Researcher: The target is a PqqD family protein from Prevotellaceae, possibly just one domain.

Target sequence: MKIKDIFEEELIGTDKVMVSLDNNVLNGIVRANETASYIISCLKQDTTEDNIVFSICEKYNVDIELARKGVVKILSQLRELNLLEE

Starting minibinder: MKSILKEFIEEFEEYRKKTKGPSKEIVFNDDDDDDDFRLIVILFNNPGELNMIKKFYKKLKKKKKQ

Here is the predicted structure of the unmutated complex.
């Protein structure tokens, strides 16, 4: 799975702000906090849910169950918005 | 010197504050009080916002031609 390459984005503080360049897919902006931004950075290359979960655990030293819950939530949101290529 | 994206975001946020009418937001509800993994989606849905994004697209296109 991979995020669609339709954004102009920049870090503003710790948040990632992503402006859509394709209004047929999304006519708006996505603002992601630090951890959601890290998940999105993992999605810049083709990857899997498990790989993202492991990267979160390594980076933030949290329980795998907590990491999986958060990753699954973010991926579900991106899928609902039609922002994932699978 | 500020990037064109930072300039756009600043104008956009100031416009939303000034008009008192929110653009349409999709806040994905995490039904606990823990904000560890958060996305906010703001949809463009009024003429002022559409003008600002058109201006941003023009600036972006111009920069890529150079």

How does the binder sit?

Modeller: Every structure and outcome here is predicted, with no binding measurements involved. The binder's strand pairs with the target backbone at Ile29 and Arg31. Its first helix lays Leu5, Phe8, Ile9 and Phe12 over the target sheet around Val17, Val19 and Ile29, while its Phe28, Phe37 and Leu39 meet the target helices. Replacements are always in the binder, and each round builds on the baseline, the best design so far.

Researcher: With L5Q, F28L and L39E, is the predicted hold any different?

Modeller: Yes, it is far weaker, with no reliable placement. Leu39 lies against the target's Ala32, Ile74 and Leu78, where burying a charge is probably costly. Leu5 and Phe28 also give up contacting side chains, so the blame cannot be separated.

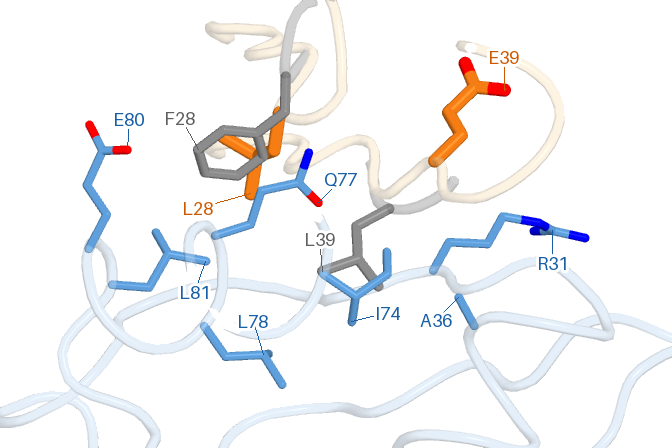
L39E and F28L, overlaid on the earlier pose near target Ile74, Leu78 and Leu81, with old side chains gray, new ones orange and target residues blue. Dashes in these pictures mark polar contacts in a single prediction; the discussion ignores those that don't recur across predictions.

Researcher: Is the binder predicted to be worse after F28Y, R38H and L39N?

Modeller: Yes, much worse, and its position is uncertain. Asparagine puts a polar amide into Leu39's greasy site, a plausible cause, though Arg38's fit against target Asn33 may matter too.

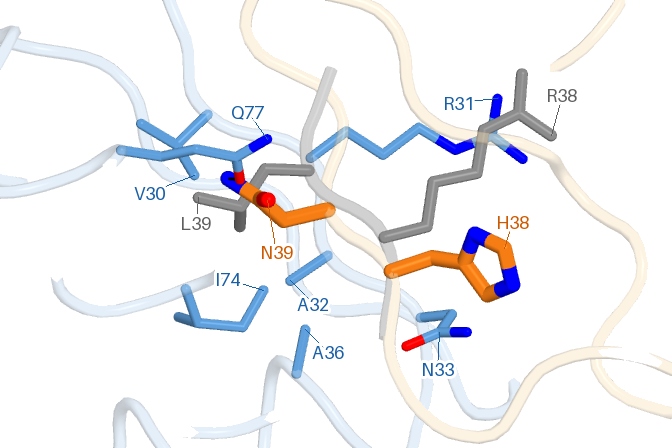
L39N and R38H near target Ala32, Asn33 and Ile74.

Researcher: Compare F28Y, D35N and I40V with the baseline: which is modelled as tighter?

Modeller: Neither; they look equivalent, so the baseline stays. Tyr28 still covers target Gln77 and Leu81, and Val40 keeps the backbone bond to target Arg31. Asp35 only grazes the target, leaving little to lose. F28Y alone therefore seems unlikely to explain the previous collapse.

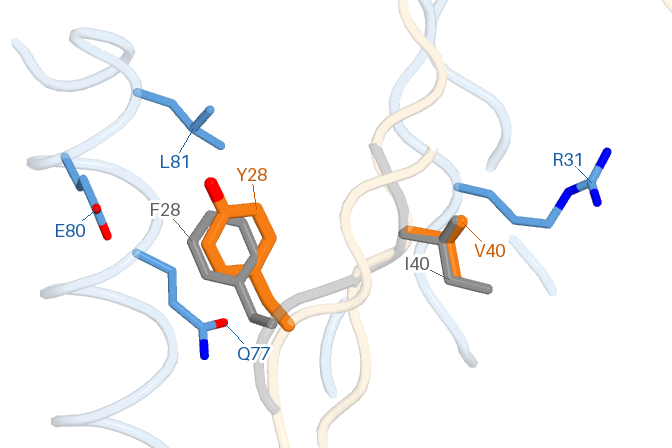
F28Y and I40V beside target Arg31, Gln77 and Leu81.

Researcher: Do F37L and I42T damage the predicted interface?

Modeller: No, binding likely holds, and the baseline stands. Leu37 loses the ring's reach to target Ile39 and Ile56 but keeps Thr35, Gly70 and Ile74 and adds Ala36, which apparently suffices. Thr42 preserves the backbone pairing with target Ile29.

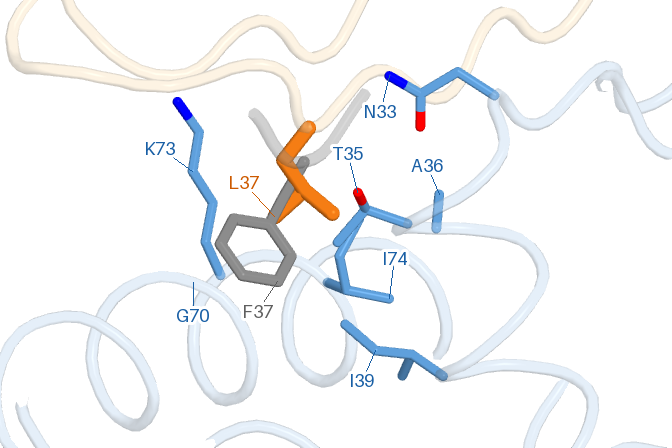
F37L among target Thr35, Ile39, Gly70 and Ile74.

Researcher: Should L5Y with Y57H bind worse than the baseline?

Modeller: Yes, it is predicted to. Tyr5 hydrogen-bonds to target Glu8 but leaves Glu9 and Val19. His57 stays against target Leu21 yet loses the bond to Ser20's backbone, perhaps because it is shorter. Either loss could be responsible.

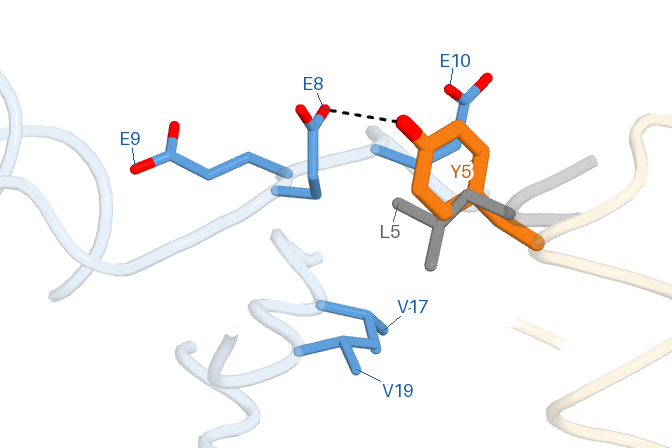
L5Y near target Glu8, Glu10 and Val19.

Researcher: If we swap in L5P and F44L, does the modelled grip change?

Modeller: Yes, it drops sharply, with no dependable docking. Proline lacks an amide hydrogen and could distort the first helix, besides shortening Leu5's reach. Leucine also removes the ring that Phe44 rests on target Asn27, Gly28 and Ile29.

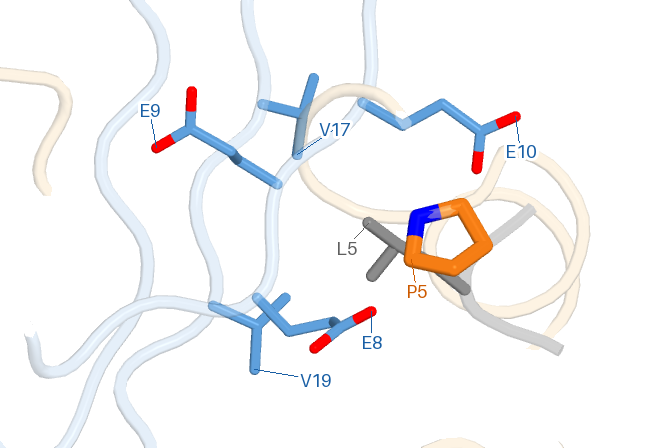
L5P, overlaid on the earlier pose near target Glu8, Glu10 and Val19.

Researcher: Do P22E and I40R make a worse binder?

Modeller: No, predicted binding improves, and this becomes the baseline. Glu22 makes no lasting contact and Arg40 keeps the same backbone bond, so their own contacts don't explain it. Elsewhere, binder Asp34 gains a backbone hydrogen bond with target Lys73, Val41 meets target Val30, and Lys64 forms a salt bridge with target Glu8.

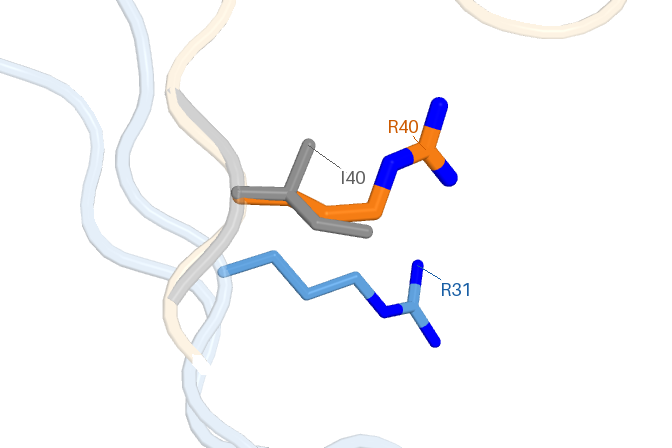
I40R beside target Arg31.

Researcher: Which is computed to bind more tightly, the baseline or L5I with I42T?

Modeller: The baseline. Ile5 picks up target Glu8 but loses Val19, suggesting that branching near the backbone fits less well than leucine's shape. Thr42 keeps its pairing, while the binder's acidic loop loses links to target Lys69 and Lys73.

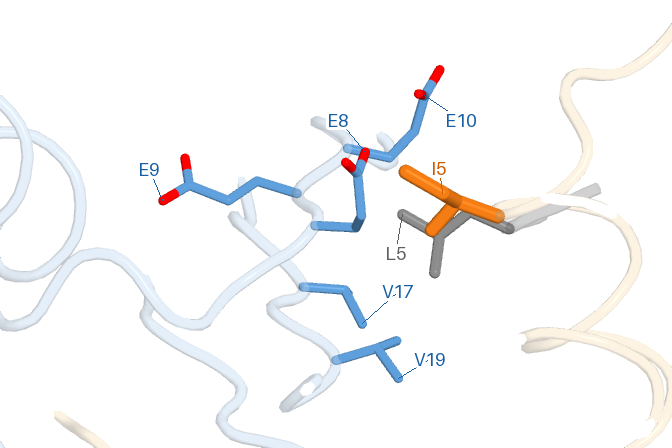
L5I near target Glu8, Glu9, Glu10 and Val19.

Researcher: Do I9V and D35A harm the interface?

Modeller: No, binding is expected to hold, and the baseline stays. Val9 still reaches target Ile12 and Val17. Position 35 bonds to target Asn33 through its backbone, which alanine supplies equally well.

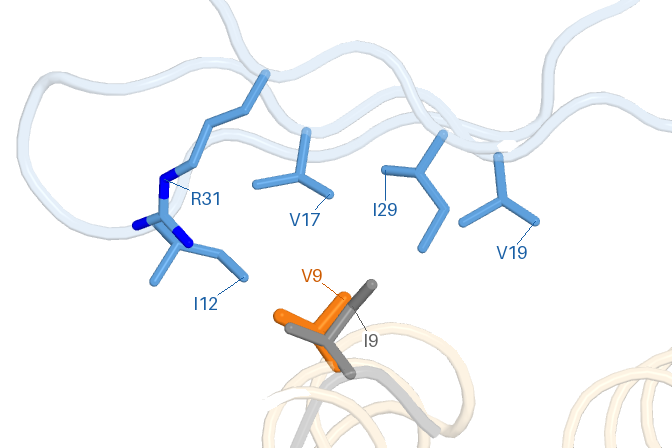
I9V beside target Ile12 and Val17.

Researcher: Should L5N, V41Y and F44Y weaken binding?

Modeller: Yes, greatly, in the prediction, and no trustworthy pose emerges. Asparagine is a short, polar substitute for Leu5 against target Val19. Tyrosine might crowd Val41's place by target Val30 and Leu81, and Phe44 acquires a hydroxyl to accommodate. None is tested alone.

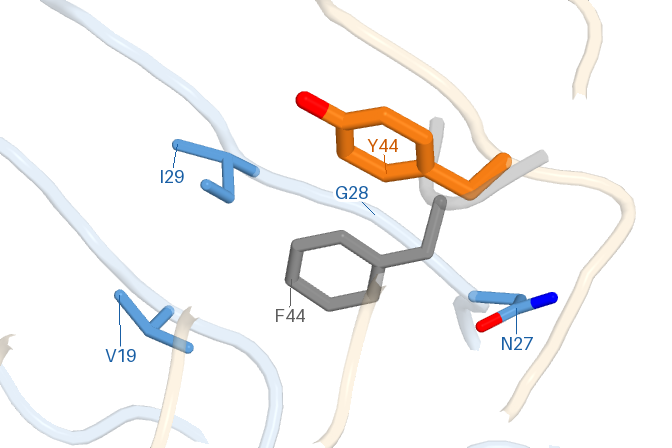
F44Y near target Asn27, Gly28 and Ile29.

Researcher: Does the modelled hold differ with D31N and K64R?

Modeller: Not really, so the baseline remains. Position 31 has no persistent contact either way, and Arg64 keeps the positive charge that pairs with target Glu8.

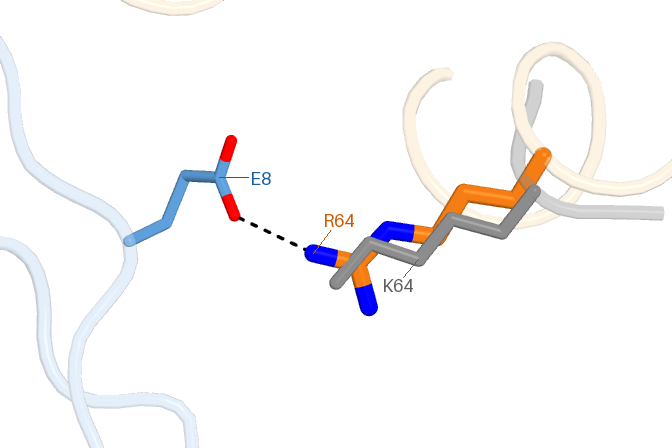
K64R beside target Glu8.

Researcher: Is the binder worse after I9W, R40Q and K64L?

Modeller: No, it is predicted to bind better, and all three carry forward. Trp9 keeps target Ile12 and Val17 and extends to Ile29 and Arg31, its broad ring plausibly covering sheet that isoleucine leaves bare. Gln40 retains the backbone bond, and Leu64 gives up the salt bridge. Binder Leu5 also gains target Val17, and Ile26 gains target Leu81.

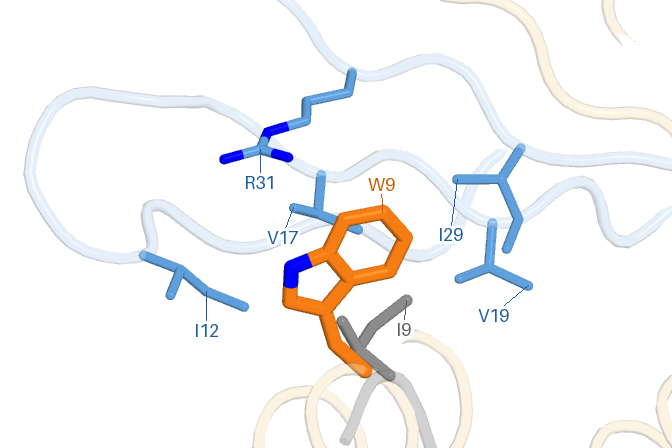
I9W against target Ile12, Val17, Ile29 and Arg31.

Researcher: Compare L5I, Q40R and I42T with the baseline: which looks tighter?

Modeller: The baseline, by a wide predicted margin. Positions 40 and 42 keep their backbone bonds, but Ile5 loses target Val17 and Val19, and binder Glu13 loses its salt bridge to target Arg31. The first helix may be sitting less well.

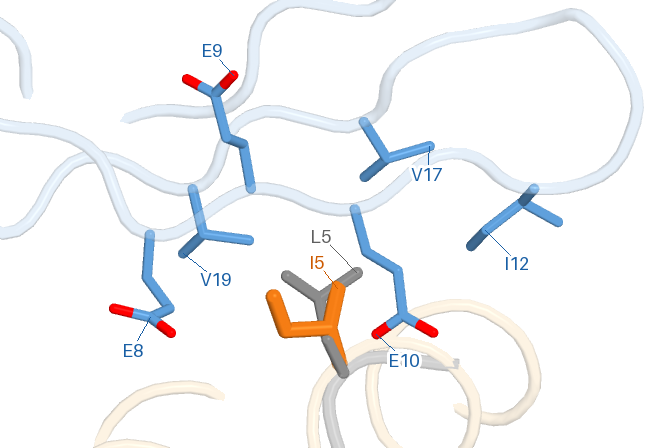
L5I near target Glu10, Val17 and Val19.

Researcher: Do D34E, D35P and L60Q damage the interface?

Modeller: Yes, predicted binding suffers. Pro35 gains target Thr35 and Val62, and Gln60 hydrogen-bonds to target Glu8. However, binder positions 34 and 37 lose their backbone bonds with target Lys73, and Asp30 loses its bond to target Gln77. Proline's rigidity may reshape the loop unhelpfully.

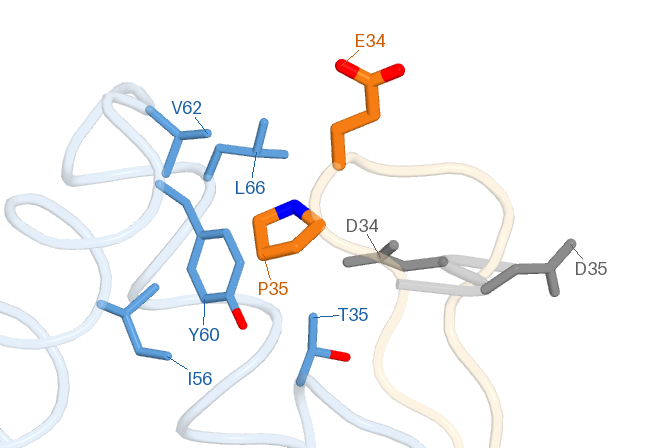
D35P and D34E near target Thr35, Val62 and Leu66, with the old binder overlaid on the new pose.

Researcher: Should F12L, D30G and I42T bind worse than the baseline?

Modeller: Yes, far worse by prediction. Leu12 only brushes target Ile29, which the phenylalanine ring covers, and Gly30 drops the hydrogen bond to target Gln77. Thr42 still pairs with the target, so the other two offer the more visible explanations.

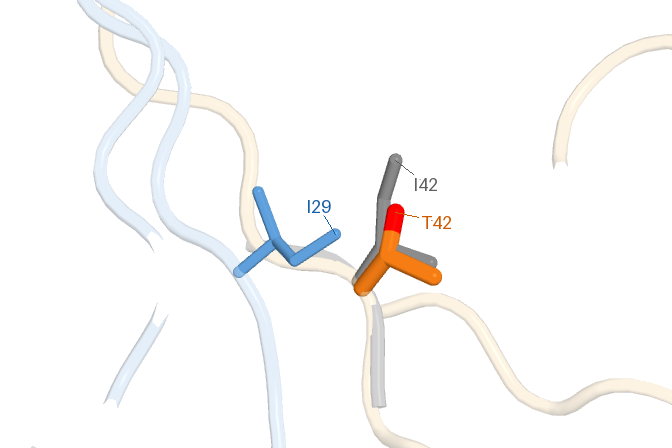
I42T beside target Ile29.

Researcher: If we swap just L5I and I42T into this baseline, does the hold change?

Modeller: Yes, the predicted loss is large, even without Q40R. Ile5 again misses target Val17 and Val19, and the links to target Arg31 from Glu13 and to target Gln77 from Asp30 disappear. Since I42T is tolerated alongside F37L, I suspect L5I, though neither is isolated.

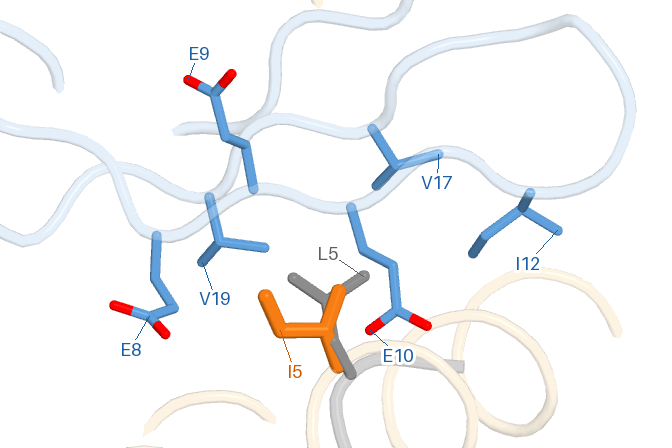
L5I beside target Glu8, Val17 and Val19.

Researcher: Is it a worse binder after F28S, L39F and L43W?

Modeller: Yes, predicted to be much worse, without a credible placement. Serine cannot match Phe28's coverage of target Gln77, Glu80 and Leu81. Phenylalanine is hydrophobic but may overfill Leu39's site, and tryptophan adds bulk where Leu43 only skims the target.

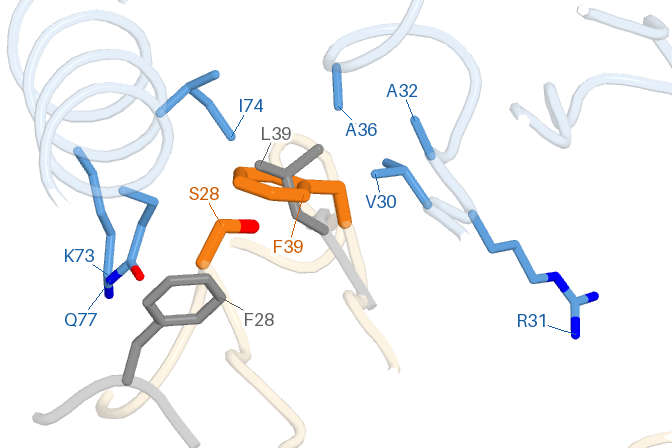
L39F and F28S near target Ala32, Ile74 and Gln77.

Researcher: Which is modelled as tighter, the baseline or W9I, Q40R and K65L?

Modeller: The baseline. Ile9 loses target Ile29 and Arg31, and binder Leu5 loses target Val17. Arg40 keeps the backbone bond and position 65 has no stable contact, which supports tryptophan's contribution without isolating it.

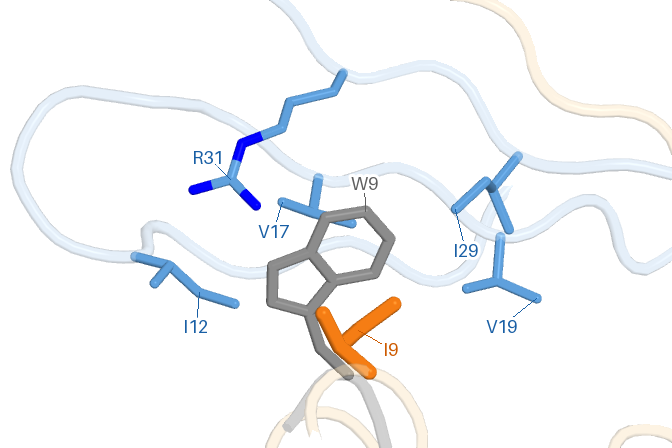
W9I near target Ile12, Val17, Ile29 and Arg31.

Researcher: Which design is best overall?

Modeller: The one carrying I9W, P22E, I40Q and K64L. It is predicted to bind far better than the start, with a confidently modelled interface.

Final sequence: MKSILKEFWEEFEEYRKKTKGESKEIVFNDDDDDDDFRLQVILFNNPGELNMIKKFYKKLKKKLKQ

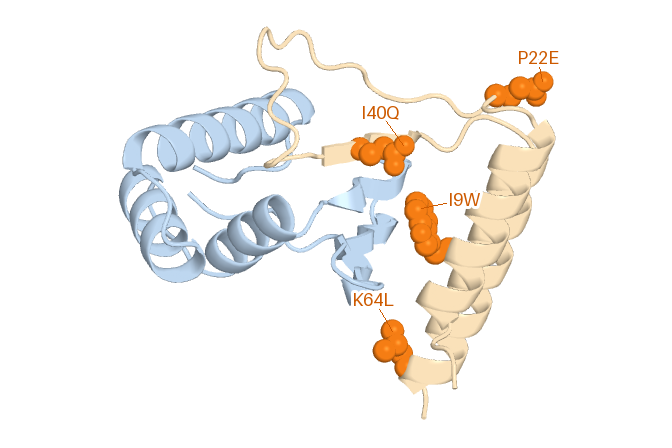
The whole final complex, with the target pale blue, the binder pale orange and side chains differing from the start as orange spheres.

Researcher: What does this target want from a binder?

Modeller: The predictions favor hydrophobic coverage on both sides of a paired strand. Over the target sheet, they favor binder Leu5 reaching Val17 and Val19, a broad Trp9, and aromatic rings at 8, 12 and 44 around Ile29. Against the target helices, they favor Leu39, phenylalanine or tyrosine at 28, and phenylalanine or leucine at 37.

Binder positions 38, 40 and 42 supply backbone pairing, with 40 accepting varied side chains. The best design also keeps polar links from Glu13, Asp30 and Tyr57 to target Arg31, Gln77 and Ser20, whereas the salt bridge from position 64 appears dispensable.

The predictions discourage polar or bulkier residues at 39, proline at 35, and replacing Leu5, even with isoleucine. These replacements all come in combinations, so each individual warning remains an inference.